A binder for this site on a HEAT repeat domain-containing protein from Actinomycetes has to cover greasy helical surfaces while accommodating the charged side chains and exposed backbone around them. Burying nonpolar groups pays, but stripping water from polar ones is costly unless they find new partners.

Target sequence: MTSVSMQDVRRVLEPEEPDYAAMSELGTESLPHLRTLLQGDDQMLASKSAYAASLLEGDQGQDVILSAARSDDPVLRVAAASAAANLPGSSATDVLLGLAADEDAGVRKVALSSIPPDVPKELVSRLQDAAAEAEDGTQRQ

Starting binder, a 68-residue minibinder: MTKEEILKILIEKYKNDEKIYLRAVLLLDMYEFFDENKEKYKKSPQLDFVFDVVNFQTKELIKYIKKQ

Modelled complex:
């Protein structure tokens, strides 16, 4: 049985317009390769890999997404925020709690635009309030 | 048509379908933020990355609508 290779994953992700729809066909066997690409030196490919992890079934890619969310690189944190839209609401909340209050305005915007519909309204309000407080705090500096 | 134009049409056409409406509004909002701030992000891959995500999610939204 042929397993998913790094070349299979790169073929999906390296194009300027990635073929994200194909990630469901590759499935969770792509995860070791996504972890490798996330840790690599190519910021765009690492970002694509974090987002691609969210397209796997359920929350199977959540460890990749959380790793991107904890990065000191706002490029990766934006990718983690965008990935949350494809996660179940409880998993998305775990990703979004810190990102909604991120120091980077782009990360905060993507986080608030990526809240999936099954997140309870009380949590949505909490995320929105955290972003507003972060925006007010950065303007004082 | 641009993705911005498509999303605006979906917002108007589906304003009584909360799932489609909210998804289209959020995608448009994300697109507009990065478009308005493109000079800030032009030396970073964030801009291209976000636009690629908006493009993909808009296509997926259209597929969802066609299957209804």
């Amino acid at each position: 049985m042929t397993s998913v290779s790094m070349q299979d994953v790169r073929r999906v992700l390296e194009p300027e317009e990635p073929d994200y729809a194909a990630m469901s066909e590759l499935g969770t066997e792509s995860l070791p390769h996504l972890r490798t690409l996330l840790q690599g030196d190519d910021q765009m490919l690492a970002s694509k890999s974090a987002y691609a992890a969210s397209l796997l079934e359920g929350d199977q890619g959540q460890d990749v997404i959380l790793s991107a969310a904890r990065s000191d690189d706002p490029v990766l944190r934006v990718a983690a925020a965008s990935a949350a839209a494809n996660l179940p609401g409880s998993s998305a909340t775990d990703v979004l709690l810190g990102l909604a209050a991120d120091e980077d305005a782009g990360v905060r915007k993507v986080a608030l635009s990526s809240i999936p519909p099954d997140v309870p309204k009380e949590l949505v309000s909490r995320l929105q309030d955290a972003a507003a407080e972060a925006e007010d705090g950065t303007q004082r500096q | 048509m641009t993705k911005e134009e498509i999303l605006k049409i979906l917002i108007e056409k589906y304003k009584n379908d909360e799932k489609i409406y909210l998804r289209a509004v959020l995608l448009l909002d994300m697109y507009e933020f990065f478009d308005e701030n493109k000079e800030k992000y032009k030396k970073s891959p964030q801009l291209d990355f976000v636009f690629d995500v908006v493009n993909f999610q808009t296509k997926e939204l259209i597929k969802y609508i066609k299957k209804q």

At the start, binder helix 3 sets F49 among target M44, S47, K48, Y51, V78 and A79, and F56 near an acidic target loop containing E16 and E17. Binder helix 2 runs past target K109, V110 and S113. All structures and outcomes here are computed rather than measured, and real binding may differ. Each round edits the best design so far, called the current lead.

## Round 1: F56D and Q57M

The first edits are F56D and Q57M, on helix 3, and the resulting binder is predicted to be looser than the starting one. F56 lies against target Y20, A21, Y51 and L55. Aspartate hydrogen-bonds to Y51 but gives up A21 and L55, while M57 trades hydrogen bonds with target Y51 and N86 for contact with Y51 and S82. Putting a charge on a largely nonpolar patch is a plausible cost. The starting design remains the current lead.

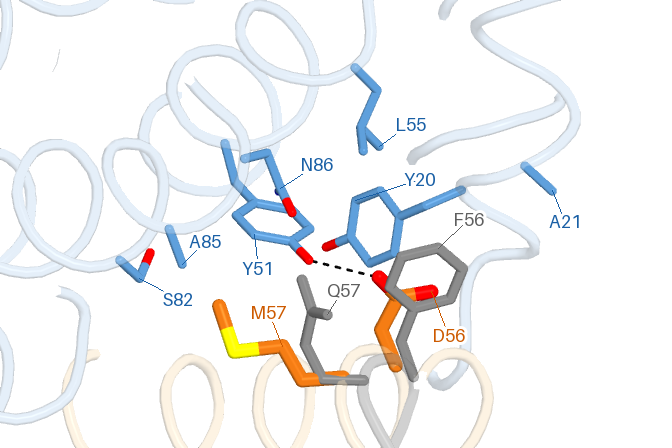
F56D and Q57M near target Y20, A21, Y51, L55 and N86, with old side chains in gray, new ones in orange and target residues in blue. Throughout, dashed lines are the polar contacts of just the one model drawn; only those that persist from model to model count as bonds in the text.

## Round 2: Y41R and D52P

With Y41R and D52P, the modelled interaction gains strength over the current lead. On helix 2, Y41 hydrogen-bonds to the backbone of target G106, whereas arginine finds no lasting partner. On helix 3, position 52 shifts its contact from target P18 to E17. Proline removes a negative charge beside the acidic loop and restricts the binder's backbone, either of which could help, though neither edit is tested alone. Both are carried forward.

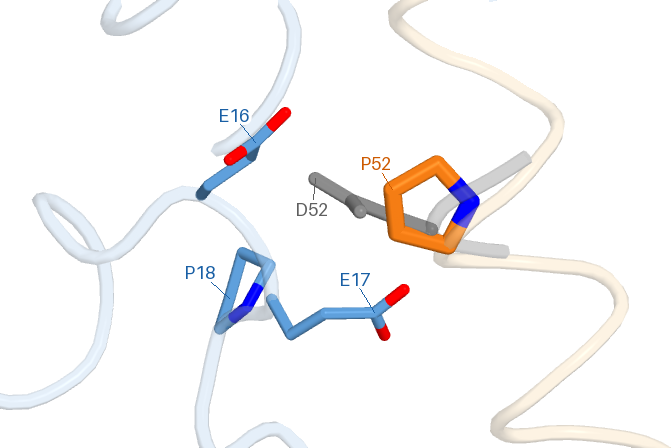
D52P beside target E16, E17 and P18.

## Round 3: K19R and E60R

Introducing K19R and E60R leaves predicted affinity about unchanged. Arginine at 19, on helix 2, firms up a glancing contact with target P117. E60, on helix 3, only grazes target A21, and its replacement hydrogen-bonds to target N86. Binder Q46 meanwhile loses target P74. These peripheral gains bring no net benefit, and neither edit is kept.

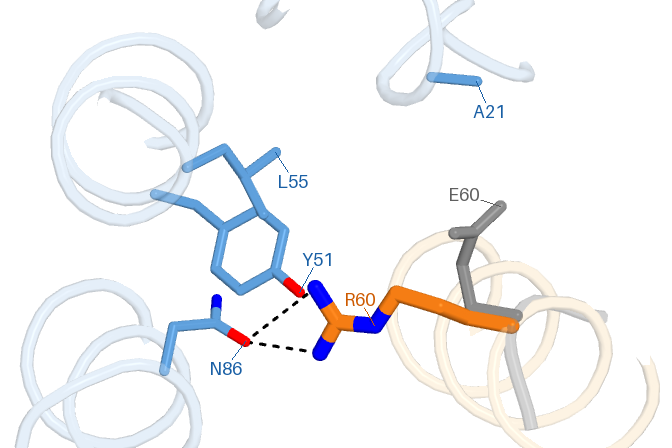
E60R with target A21, Y51, L55 and N86.

## Round 4: D29S and P52D

The pair D29S and P52D seems to hurt predicted binding badly. The variant cannot be placed reliably on the target, so its contacts are unknown. Serine cannot form the salt bridge that D29, on helix 2, makes with target K109, and aspartate at 52 returns a negative charge to the vicinity of target E17. Either could contribute, and both are discarded.

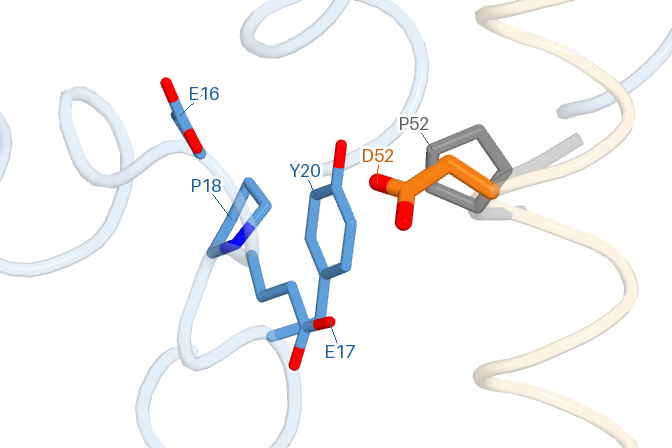
P52D with target E16, E17, P18 and Y20.

## Round 5: R23S and Q46M

R23S and Q46M likely make the binder neither tighter nor looser in the prediction. R23, on helix 2, only brushes target A85, so serine has little to lose. On helix 3, methionine gives up the hydrogen bond from Q46 to target D104 and the contact with V75, but keeps P74 and V78 and adds G106. The exchange appears roughly even, and the current lead stands.

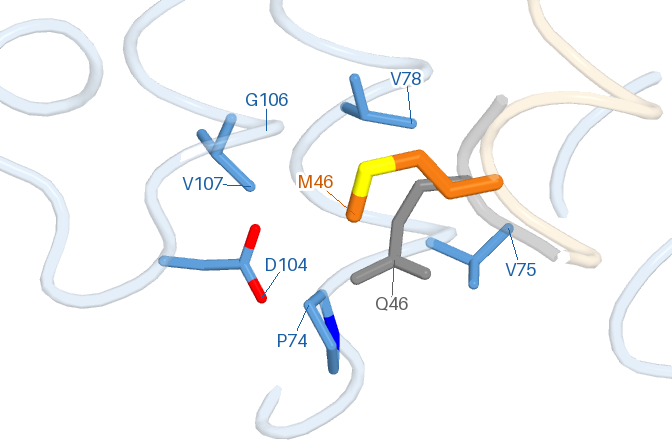
Q46M among target P74, V75, V78, D104 and G106.

## Round 6: P52T and F56I

For P52T and F56I, the model expects binding to fall sharply. No dependable arrangement of the complex emerges. The edits remove the proline beside target E17 and the aromatic ring against target Y20, A21, Y51 and L55. Isoleucine is nonpolar, but its shorter, branched shape may cover that patch poorly. Both edits are dropped.

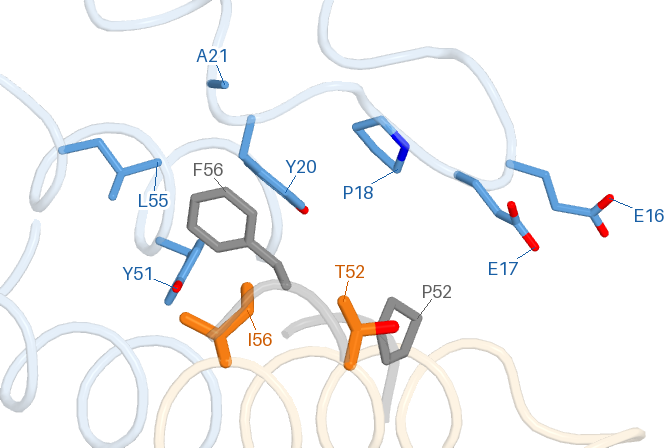
P52T and F56I with target E17, Y20, A21, Y51 and L55.

## Round 7: P52N and F56W

Next come P52N and F56W, and the resulting binder is predicted to be looser than the current lead. N52 still meets target E17, and W56 keeps the phenylalanine's partners while adding a hydrogen bond to target D19. However, binder F49 loses target Y51 and V78, binder V53 loses Y20, and binder E60 approaches the like-charged D19. The helix may sit less well overall, despite a new salt bridge from binder K59 to E17. Neither edit is retained.

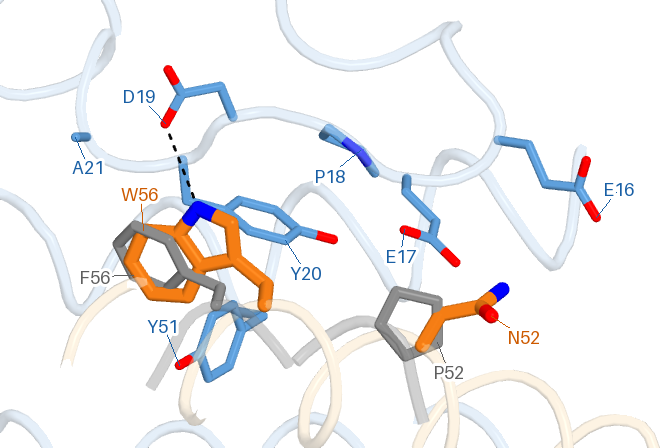
P52N and F56W near target E17, D19, Y20, A21 and Y51.

## Round 8: V53I and F56R

With V53I and F56R, the modelled interaction loses much of its strength. Position 53 keeps target Y51 but exchanges Y20 for S82, and arginine at 56 retains only Y20. Binder F49 again loses Y51 and V78, and binder N55 loses its hydrogen bond to target E17. A flexible, charged side chain seems a poor substitute for the ring, although V53I may share the cost. The current lead is unchanged.

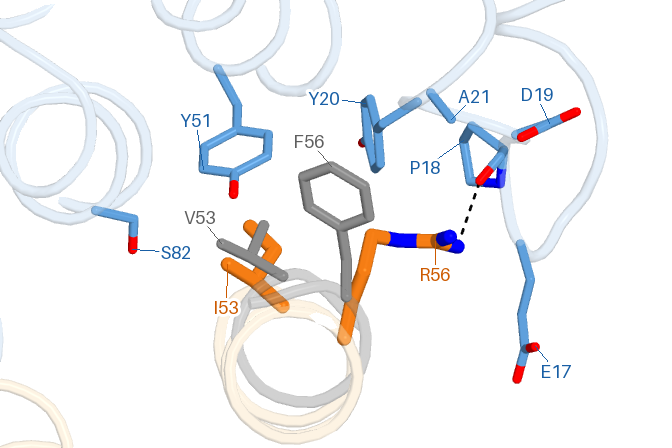
V53I and F56R with target Y20, A21, Y51 and S82.

## Round 9: E18K and L26I

Introducing E18K and L26I into helix 2 has little effect on predicted affinity. Reversing the charge at 18 removes a salt bridge to target K121, and binder L22 loses target P117. Isoleucine at 26 rests against target S113, as leucine does. The salt bridge appears dispensable, perhaps because water competes for both partners. The edits are not kept.

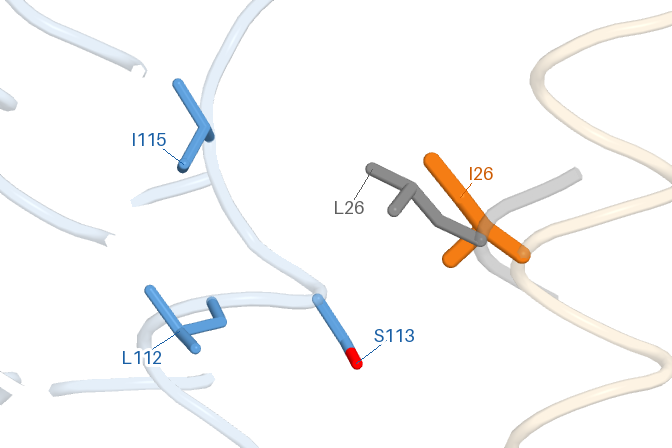
L26I beside target L112, S113 and I115.

## Round 10: L22W and F56M

Together, L22W and F56M seem to hurt predicted binding. On helix 2, tryptophan extends the leucine's contact with target P117 to I115 and V124, and hydrogen-bonds to the I115 backbone. But M56 loses target A21 and L55, binder F49 loses Y51 and V78, and binder V53 loses Y20. The losses along helix 3 probably outweigh any gain at 22, and both edits are set aside.

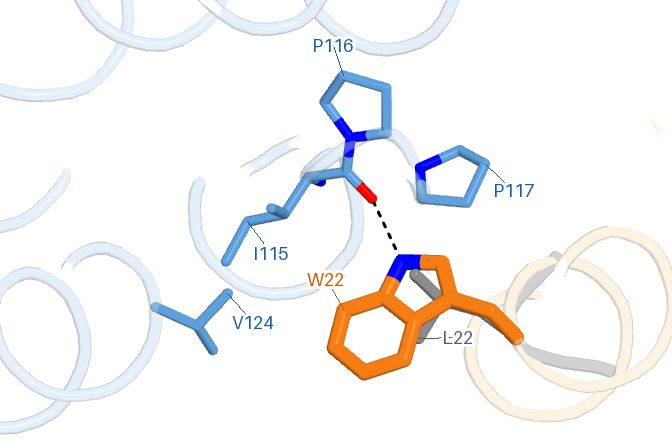
L22W with target I115, P116, P117 and V124.

## Round 11: D29N and P52Y

D29N and P52Y likely make a much looser binder, as modelled. Neutral N29 loses the salt bridge to target K109, and binder M30 also leaves that lysine. Y52 spreads over target E17, P18 and Y20, while binder V53 loses Y20. The wider reach of tyrosine does not rescue the pair, possibly because it displaces existing packing. Neither edit is adopted.

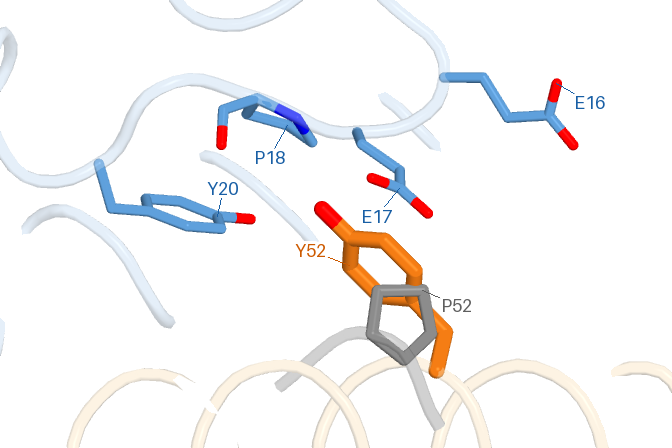
P52Y with target E16, E17, P18 and Y20.

## Round 12: L22T and L26N

For L22T and L26N, the model expects binding to rise. T22 keeps the contact with target P117. N26 stays against target S113 and adds a hydrogen bond to the backbone of I115, which leucine's side chain cannot make. Binder R23 now also lies against P117. Small polar residues plausibly suit this loop's exposed backbone, though the separate effects are unknown. Both edits join the current lead.

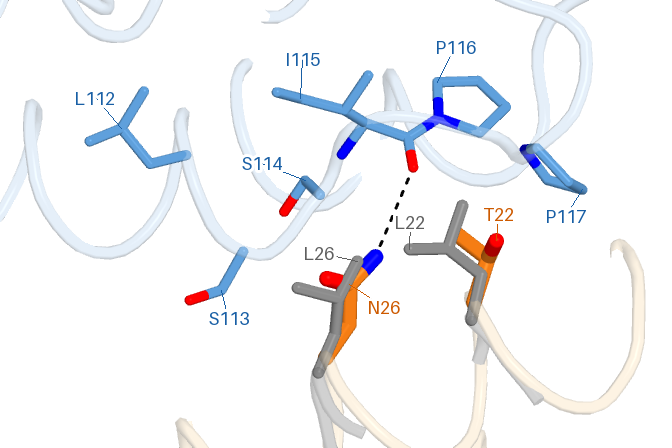
L22T and L26N along target S113, I115 and P117.

## Round 13: D29S and Q46M

The edits here are D29S and Q46M, and the resulting binder is predicted to be about as tight as the current lead. D29 by now only skims target K109 and S113, and serine hydrogen-bonds to K109. M46 again forgoes the bond to target D104 and lies against P74, V78 and G106. Tolerance of D29S points toward P52D as the problem in round 4, although the background differs. Neither edit is carried forward.

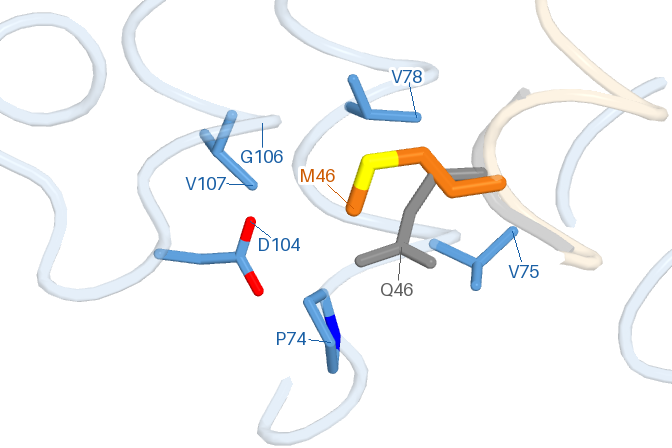
Q46M with target P74, V78, D104 and G106.

## Round 14: E18K and K19Q

With E18K and K19Q, the modelled interaction keeps roughly the same strength. E18 now makes only faint contact with target P117, whereas lysine lies against it and hydrogen-bonds to its backbone. Q19 preserves the contact that K19 has with P117. This end of helix 2 seems to accept varied polar side chains, and the current lead stays.

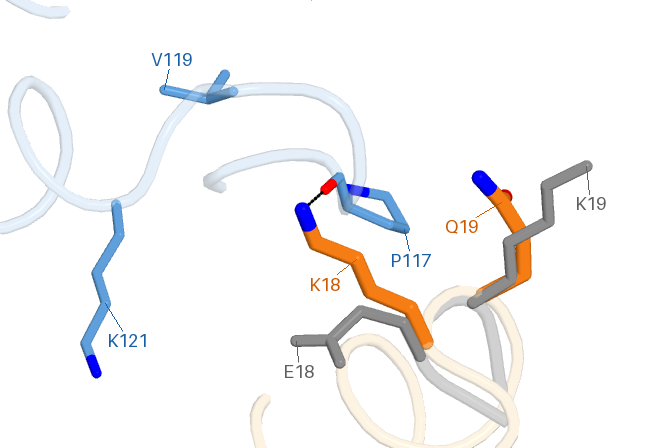
E18K and K19Q near target P117, V119 and K121.

## Round 15: N26K and P52R

Introducing N26K and P52R lowers predicted affinity. K26 keeps the hydrogen bond to the target I115 backbone but loses S113. R52 forms salt bridges with target E16 and E17, yet binder K19 and T22 lose P117, and binder R23 loses its hydrogen bond to the target A85 backbone. Complementary charge at 52 apparently cannot offset the loss of proline or the poorer fit of helix 2. Both edits are discarded.

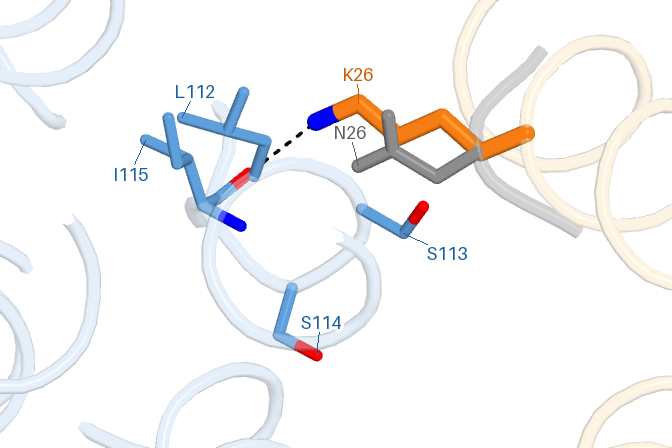
N26K beside target S113, S114 and I115.

## Round 16: D29Y and P52E

D29Y with P52E seems to hurt predicted binding severely. Y29 turns a marginal contact with target K109 into packing and a hydrogen bond. E52, however, puts a negative charge near target E17, binder F49 loses Y51 and V78, and binder R23 loses P117. Repulsion may contribute, but neutral and positive replacements at 52 also accompany declines, suggesting that proline's shape matters too. The current lead is retained.

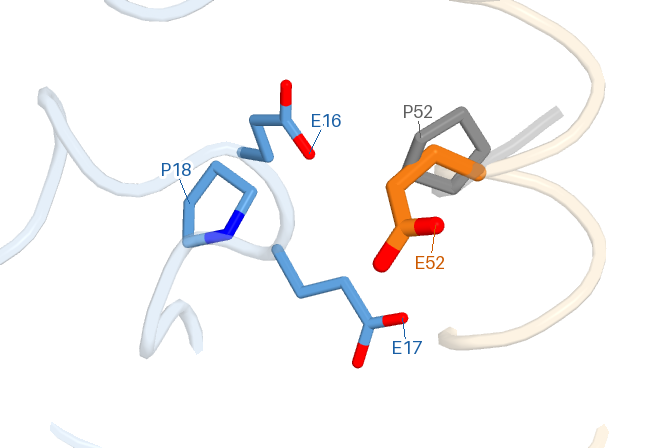
P52E beside target E16, E17 and P18.

## Round 17: N26W and Q57F

N26W and Q57F likely make the binder far looser, according to the prediction. Its position on the target is too uncertain for contacts to be read. Tryptophan replaces the compact asparagine at target S113 and I115, and phenylalanine replaces a glutamine now only loosely adjacent to target Y51, S82 and A85. Crowding is possible but unconfirmed, and neither edit is kept.

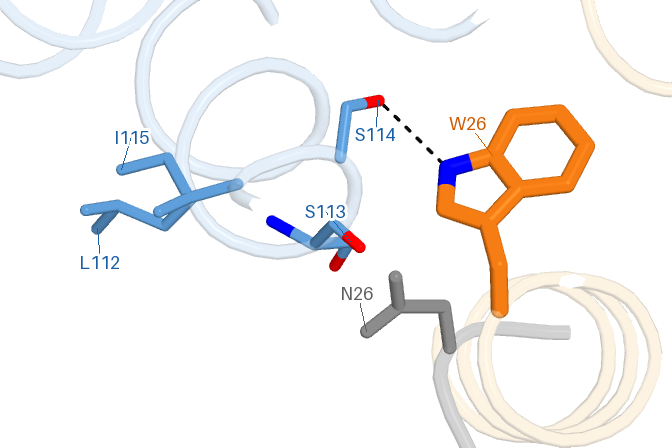
N26W with target L112, S113, S114 and I115.

## Round 18: R23F and N26Q

For R23F and N26Q, the model expects binding to fall. Q26 preserves both the contact with target S113 and the hydrogen bond to the I115 backbone. F23 keeps neither the arginine's bond to the target A85 backbone nor its contact with P117. That loss is the more visible explanation, although glutamine's extra length could also matter. Both edits are dropped.

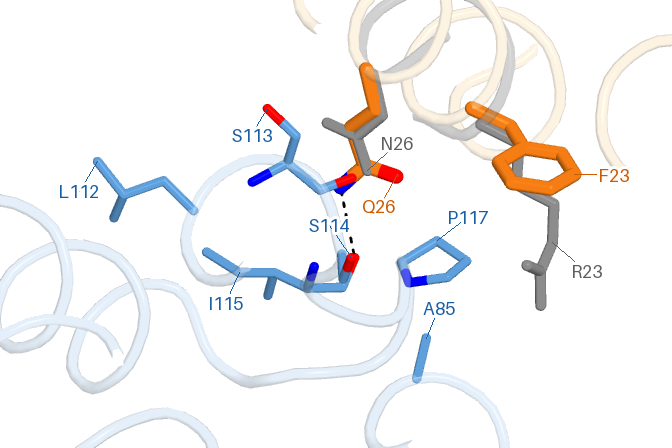
R23F and N26Q with target A85, S113, I115 and P117.

## Round 19: R23K and N26G

The edits are R23K and N26G, and the resulting binder is predicted to be looser than the current lead. Lysine keeps the positive charge but loses the bond to target A85 and only grazes P117. Glycine loses the bond to target I115, scarcely reaches S113 and may destabilize the helix. A hydrogen bond from binder Q57 to target Y51 does not appear to compensate, and the edits are not adopted.

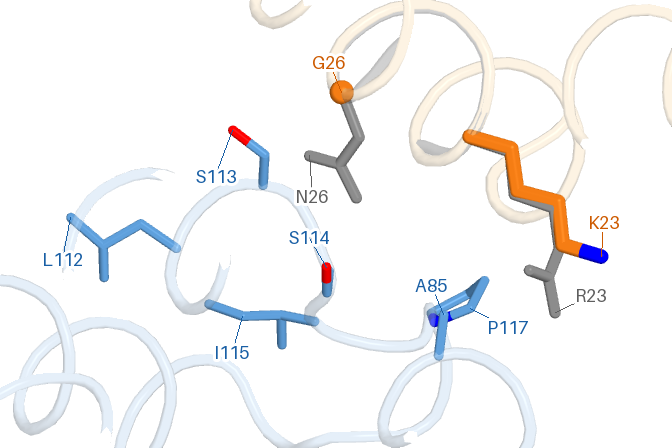
R23K and N26G with target A85, S113, I115 and P117.

## What the target wants

The best design is the one from round 12, carrying L22T, L26N, Y41R and D52P. It is predicted to bind far better than the start, and its interface is modelled with confidence.

Final sequence: MTKEEILKILIEKYKNDEKIYTRAVNLLDMYEFFDENKEKRKKSPQLDFVFPVVNFQTKELIKYIKKQ

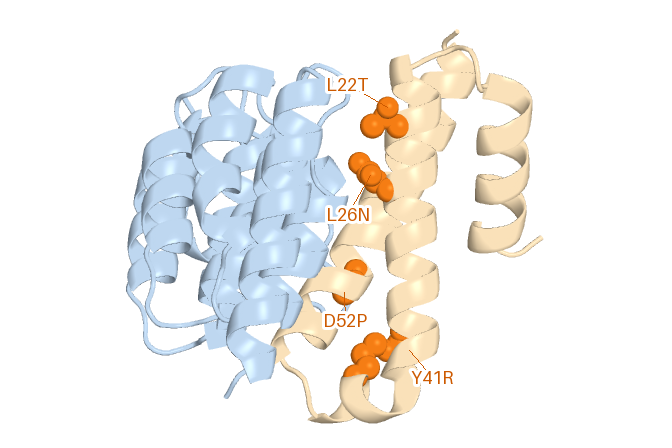
The final complex, with the target in pale blue, the binder in pale orange and side chains that differ from the start as orange spheres.

On helix 3, the predictions favor a nonpolar face built around F49, V53 and F56, covering target Y20, Y51 and their neighbors, with N55 hydrogen-bonded to target E17. F49 is never edited, but its separation from Y51 and V78 repeatedly accompanies weaker predicted binding. Every variant replacing F56 or P52 fares worse, though always with a second edit present.

On helix 2, they favor compact polar residues at the target's loop, with T22 against P117 and N26 bonded to the I115 backbone. In that setting, R23 appears useful for reaching target A85 and P117, while M30 and F33 cover target K109, V110 and S113. Binder positions 18, 19 and 46 are more permissive.

The predictions argue against acidic residues at 52, departures from phenylalanine at 56, very large or absent side chains at 26, and new local contacts gained at the expense of the packing around F49.